User: The target is RaiA, a ribosome-associated translation inhibitor from Burkholderiales.

Its sequence is: MQNSLQILFRDIPSSEAIDAEIRKRVAKLEKLCGDLMSCQVSVESEANHKTQGKLFRVRVDVTAPGTELVVDGSRTSNEDAYVAVRDSFDAMTRQVEEFVQRRRGDVKTHTA

The starting minibinder is: GLEEFLEKARKLMEPEDYENFAKIIRRWYDRGLEFYGGELTKEQEEAAIKFYKAVLEKWLAWLERERKAREENQ

Here is the predicted structure of the unmutated complex.
């Protein structure tokens, strides 16, 4: 998956620390599901009208067999870029776990 | 560019599989355009095509695994 990962930055300089954190989180997603095909992550800053500062929005798009999984980052934006990355990937992790449970029928406990 | 890449990919799979693949690629291309304000530089387009080539390899591998699974169920 690291070869099929694209990380885009807009209105902020790229950051080795943020890049590394994204790659670490993508590797964790791949451990959850080895059949993830691709991931695109975009990091952008937006004006925060209330604080005169910046909000970071992190979007995560994952292609899986037969579907796309998306966290658009609107609910996980943050003034700290690291937090925005963490929260967006936490949301994506939940989506990937649900996808794996539905497709594999593996050791995960069934609900109902 | 993009159309040249997609034309090559069309030859590698069945039409229905290609249509699904091309939708994904065009959506990412459109997303990149939106992200960069409506235009891609030559460097950005080249980086995108490199990424799409990696995705194509994964897609073809998945199609092959799916085909084998169907044969085993028959």
């Amino acid at each position: 998956m690291q070869n099929s990962l694209q990380i885009l930055f807009r209105d902020i300089p790229s950051s080795e620390a943020i890049d590394a954190e994204i790659r670490k989180r993508v590797a964790k997603l791949e451990k959850l599901c080895g059949d993830l095909m691709s991931c695109q992550v975009s990091v952008e800053s937006e004006a925060n009208h209330k604080t005169q500062g910046k909000l970071f929005r992190v979007r995560v798009d994952v292609t899986a067999p037969g579907t796309e999984l998306v966290v658009d980052g609107s609910r996980t934006s943050n003034e700290d870029a690291y937090v925005a990355v963490r929260d967006s990937f936490d949301a994506m992790t939940r989506q990937v776990e649900e996808f794996v449970q539905r497709r594999r029928g593996d050791v995960k406990t069934h609900t109902a | 560019g993009l159309e040249e890449f997609l034309e090559k990919a069309r030859k590698l799979m069945e039409p229905e599989d290609y249509e699904n693949f091309a939708k994904i690629i065009r959506r990412w291309y459109d997303r990149g355009l939106e992200f960069y304000g409506g235009e891609l530089t030559k460097e950005q387009e080249e980086a995108a095509i490199k990424f799409y080539k990696a995705v194509l390899e994964k897609w073809l591998a998945w199609l092959e695994r799916e085909r084998k699974a169907r044969e085993e169920n028959q």

What is the site like?

Advisor: It is mainly a face of the target's beta strands, where nonpolar L8 and M37 lie alongside polar Q6, S38 and Q40 and charged R59, D61 and E68. All structures and outcomes here are computed, not measured, so real binding may differ.

User: What does R to Q at position 65 of the binder do?

Advisor: Predicted binding is about the same, so the starting design remains the incumbent, the best so far, on which the next mutant is built. This helix 3 arginine forms a salt bridge with target D35, while glutamine makes no lasting contact. The bridge appears dispensable.

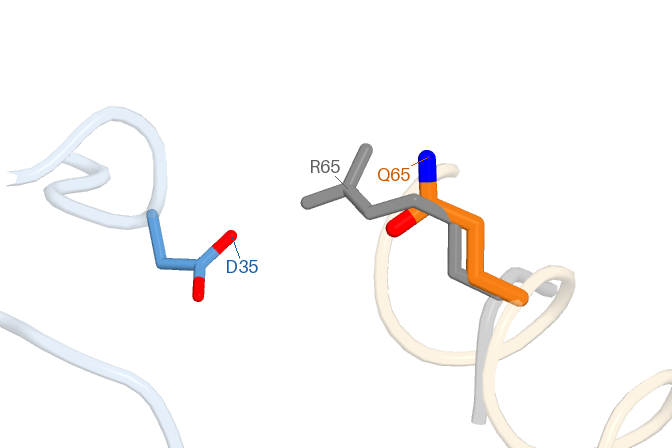
R to Q at position 65 near target D35, with the old side chain gray, the new one orange and target residues blue. Only one of the repeated predictions is pictured each time, with dashes for its possible hydrogen bonds; a bond that most other predictions lack is treated as absent in the text.

User: And G to T at position 32?

Advisor: This mutant is predicted to bind better and becomes the incumbent. Glycine, in helix 2, has no steady partner, whereas threonine hydrogen-bonds to target Q40, a plausible source of the gain. Binder I24 also settles against target E68.

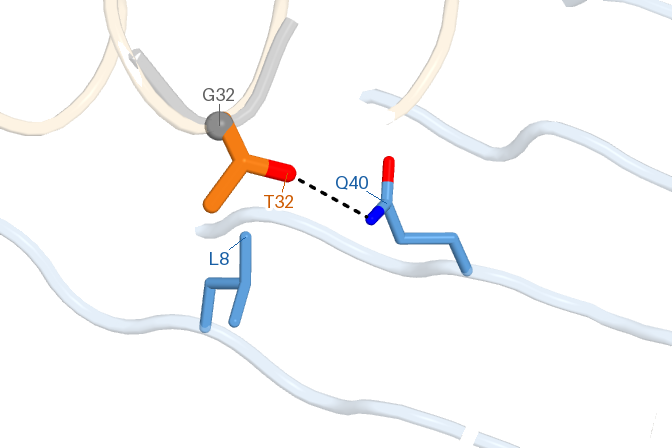
G to T at position 32, with target L8 and Q40.

User: What about F to Y at position 51?

Advisor: It is predicted to bind worse and is dropped. In helix 3, tyrosine adds a hydrogen bond to the backbone of target C39 but gives up phenylalanine's packing against S38, C39 and Q40. In these surroundings, fitting the hydroxyl may cost more than it returns.

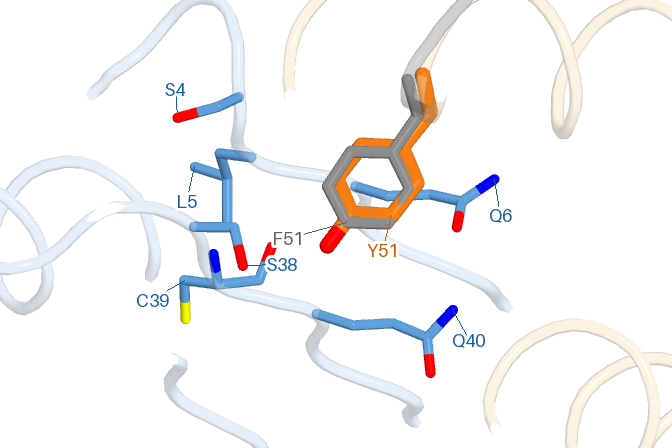
F to Y at position 51, with target Q6, S38, C39 and Q40.

User: R to Y at position 27, with E to K at position 39?

Advisor: The pair is predicted to bind better and is carried forward. Position 27, in helix 2, trades a salt bridge with target E68 for packing against D61 and E68 and a hydrogen bond to D61. Binder loop residue 39 has no steady contact either way, but neither substitution can be credited alone.

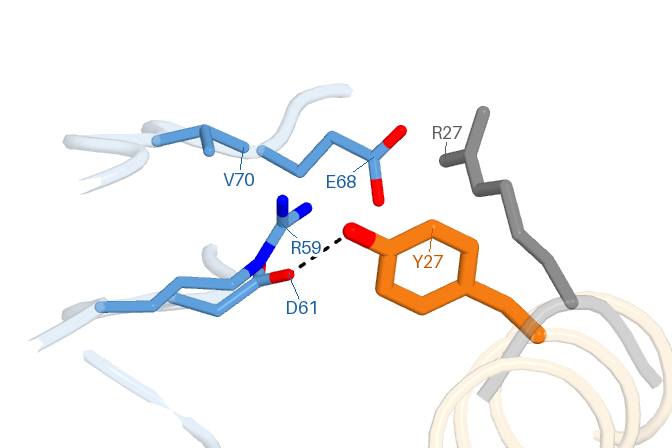
R to Y at position 27, with target D61 and E68.

User: W to N at position 28, with F to Y at position 51?

Advisor: Predicted binding is better, making this the incumbent. The bulky helix 2 tryptophan covers target S38, C39, Q40, D61 and T63, while asparagine hydrogen-bonds to Q6. Binder Y51 again bonds to the backbone of target C39, now keeping its S38 packing. Since tyrosine alone fares worse, the smaller residue at 28 may make room for it, or may simply outweigh its cost.

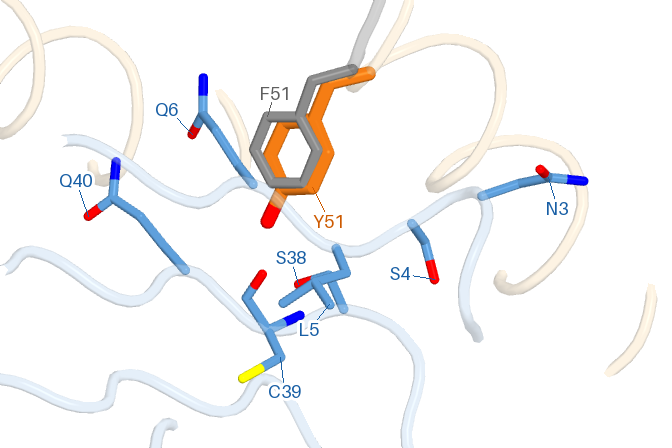
F to Y at position 51, with target S4, Q6, S38 and C39.

User: How does A to P at position 54 fare?

Advisor: The mutant is predicted to bind worse, so alanine stays. Alanine rests against target N3 and S4, but proline only grazes S4, and binder V55 loses target S38. Lacking a backbone NH, proline may distort this part of helix 3.

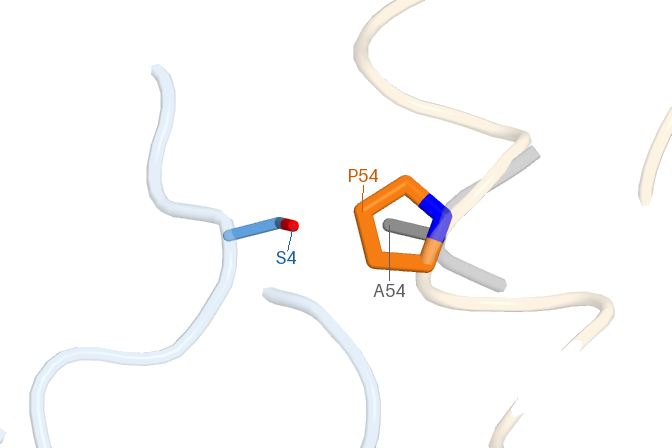
A to P at position 54 near target S4, with the old binder laid onto the new pose.

User: And Y to R at position 27?

Advisor: This reversal is predicted to bind better and is kept, with binder K39 still in place. Tyrosine's hydrogen bonds to target R59 and D61 give way to the E68 salt bridge, and binder N28 gains a hydrogen bond to target Q40. The preference at 27 may depend on its neighbor at 28.

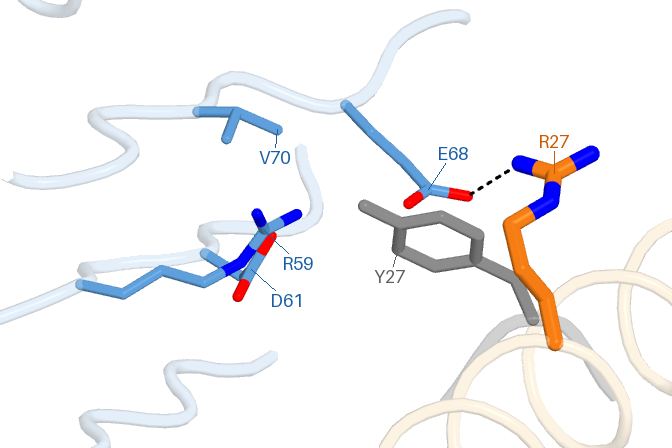
Y to R at position 27, with target R59, D61 and E68.

User: L to F at position 6, with K to P at position 58?

Advisor: Together they are predicted to bind better, giving a new incumbent. Position 6, in helix 1, has no steady target contact before or after. Proline, in helix 3, keeps lysine's packing against target M37 but loses its E30 salt bridge.

Elsewhere, binder N20 gains a hydrogen bond to the backbone of target G66, and binder I24 meets target T67 and E68, while binder R27 and T32 lose their polar links. This suggests a shifted pose, attributable to neither substitution alone.

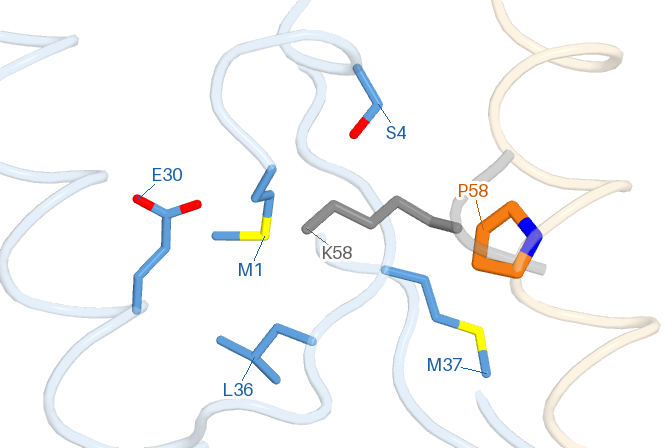
K to P at position 58, with target E30 and M37.

User: P to A at position 58, with N to L at position 73?

Advisor: Predicted binding is worse, and both are discarded. Alanine still touches target M37, and position 73, at the end of helix 3, has no steady partner either way. Binder R31 loses contacts with target R59 and V70, so the effect may be indirect.

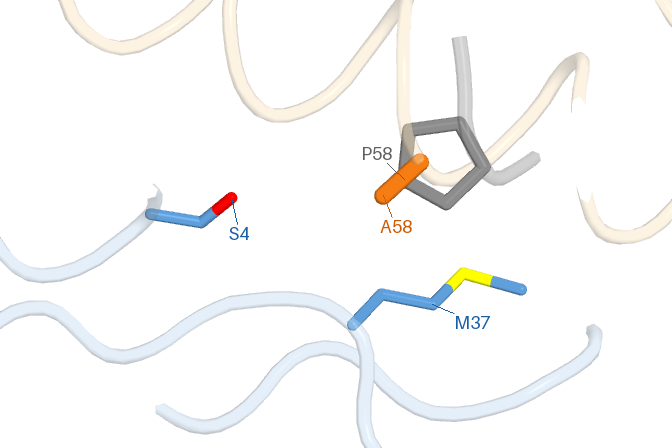
P to A at position 58, with target S4 and M37.

User: R to K at position 31, with F to Y at position 35?

Advisor: This mutant is predicted to bind far worse and is rejected. In the incumbent's helix 2, R31 forms salt bridges with target D61 and E68, and binder F35 lies across target residues 8 to 10 and 42 to 44. The mutant cannot be placed reliably, so its contacts offer no explanation.

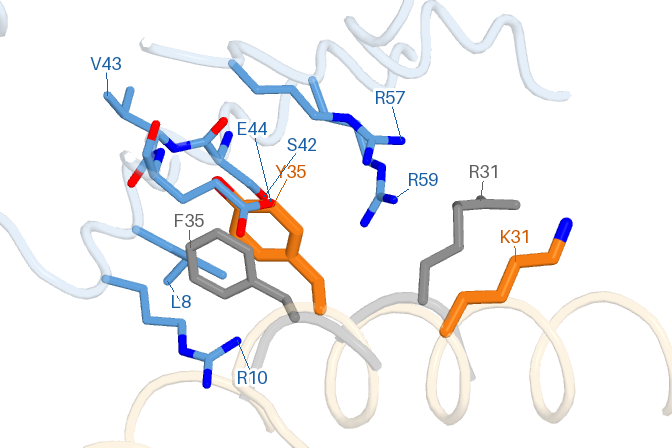
R to K at position 31 and F to Y at position 35, laid onto the earlier design's pose, with target L8, R10, E44 and R59.

User: What about W to Y at position 62?

Advisor: Tyrosine is predicted to bind worse, so tryptophan stays in helix 3. Both touch target M37, P65 and G66, but the smaller ring may cover them less fully. The hydrogen bond from binder N20 to target G66 also disappears.

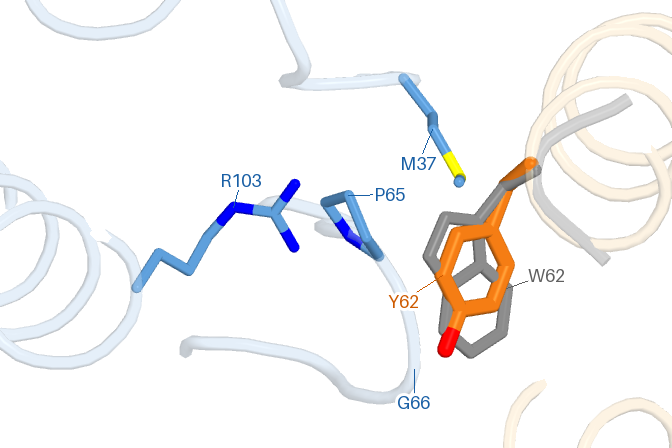
W to Y at position 62, with target M37, P65 and G66.

User: F to Y at position 35, with G to E at position 37?

Advisor: The pair is predicted to bind worse and is set aside. Tyrosine adds hydrogen bonds to the target backbone at L8, R10 and V43, and the loop glutamate forms a salt bridge with target R10. These gains don't explain the result, though burying a hydroxyl or losing glycine's flexibility could be costly.

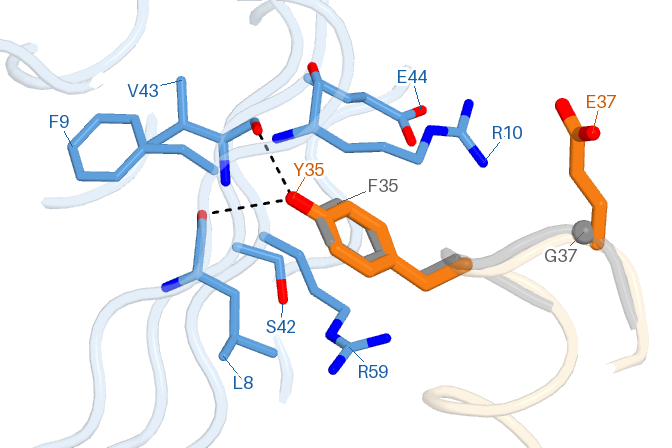
F to Y at position 35 and G to E at position 37, with target L8, R10 and V43.

User: A to L at position 54, with W to F at position 59?

Advisor: Predicted binding is far worse, and the incumbent stands. In its helix 3, alanine touches target S4 and tryptophan spans target M37, T63 and G66. The mutant has no trustworthy pose, so crowding at 54 and lost coverage at 59 are only guesses.

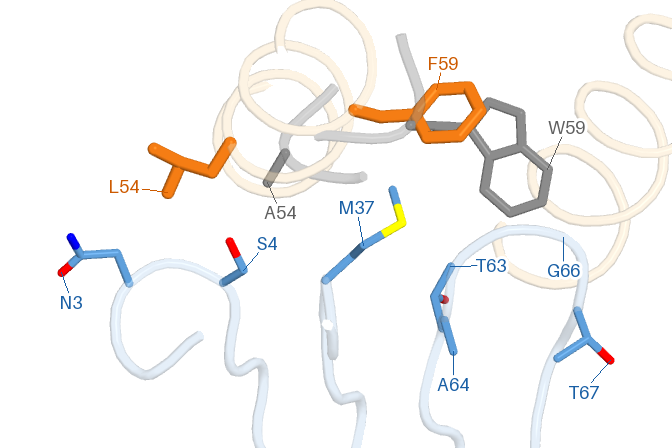
A to L at position 54 and W to F at position 59, with target S4, M37, T63 and G66.

User: R to I at position 31, with Y to G at position 36?

Advisor: This one is also predicted to bind far worse and is dropped. Isoleucine touches target Q40 and R59 but cannot replace the salt bridges to D61 and E68. Glycine removes a light contact with target residues 8 to 10 and may loosen helix 2. Either could be responsible.

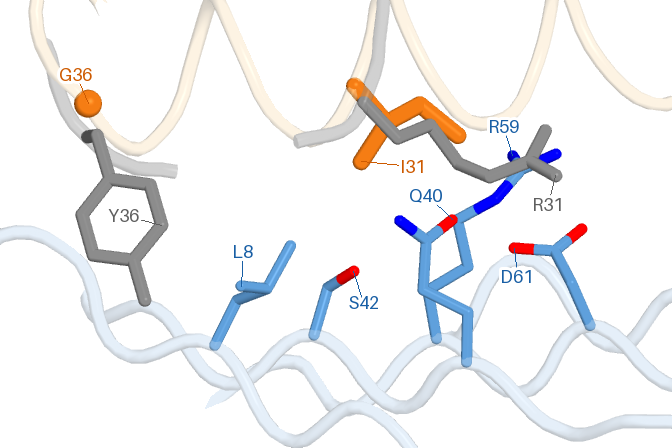
R to I at position 31 and Y to G at position 36, with target L8, Q40, R59 and D61 and the old binder laid onto the new pose.

User: R to H at position 31, with Y to V at position 51?

Advisor: Predicted binding hardly changes, so the incumbent stays. Histidine loses the salt bridges but hydrogen-bonds to target S42, while valine reaches only target S4 and Q6. Binder R27 and T32 regain their links to target E68 and Q40, perhaps compensating.

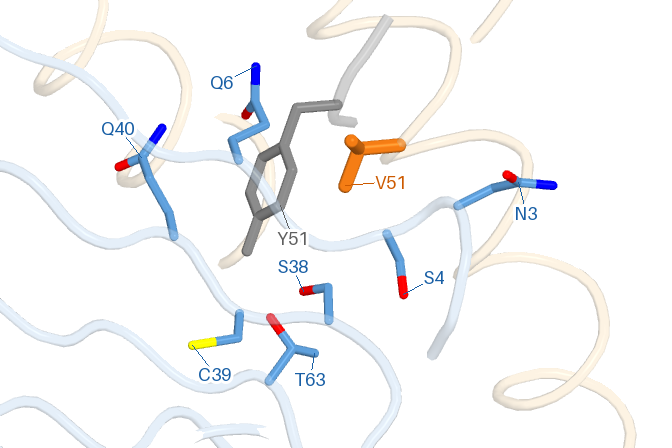
Y to V at position 51, with target S4, Q6, S38 and Q40.

User: A to D at position 54, with V to I at position 55?

Advisor: The mutant is predicted to bind about as well and is not adopted. Aspartate only brushes target N3 and S4, while isoleucine keeps target T63 and adds S38. Binder R31 loses contacts with target R59 and V70, possibly offsetting that gain.

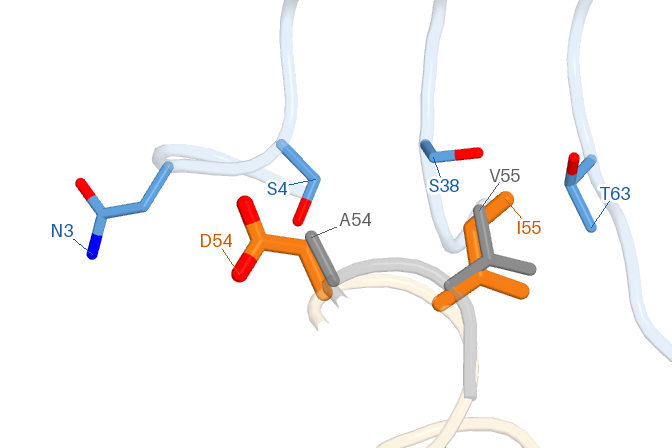
A to D at position 54 and V to I at position 55, with target N3, S4, S38 and T63.

User: Which design is best overall?

Advisor: It is the incumbent carrying F6, N28, T32, K39, Y51 and P58. It is predicted to bind far better than the start, with a confidently modelled interface.

Its sequence is: GLEEFFEKARKLMEPEDYENFAKIIRRNYDRTLEFYGGKLTKEQEEAAIKYYKAVLEPWLAWLERERKAREENQ

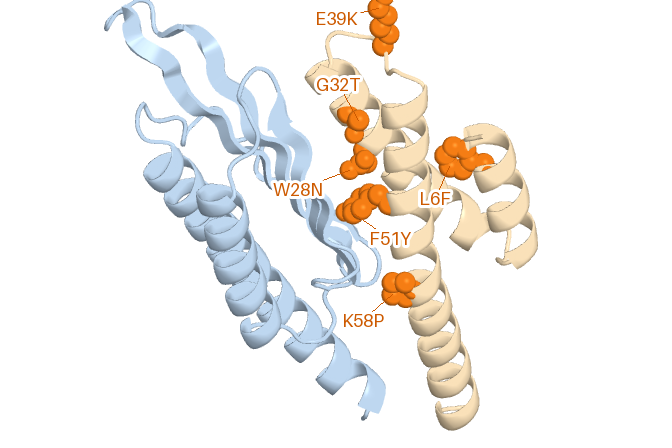
The final complex, with the target pale blue, the binder pale orange and side chains that differ from the start as orange spheres.

User: What does this target want from a binder?

Advisor: The predictions favor aromatic groups around a polar middle. Binder F35 covers the target strands around L8 and S42, while binder W59 and W62 cover target M37 and the G66 loop. Between them, a small polar side chain at 28 hydrogen-bonds to target Q40 and D61, arginine at 31 pairs with target D61 and E68, and tyrosine at 51 meets target Q6 and S38, although histidine and valine together can replace those last two. Threonine is favored over glycine at 32, and alanine suits 54.

The predictions discourage proline at 54 and tyrosine at 62, as well as the tested pairs containing tyrosine at 35, phenylalanine at 59 or isoleucine at 31. An extra hydrogen bond or salt bridge does not by itself ensure better predicted binding.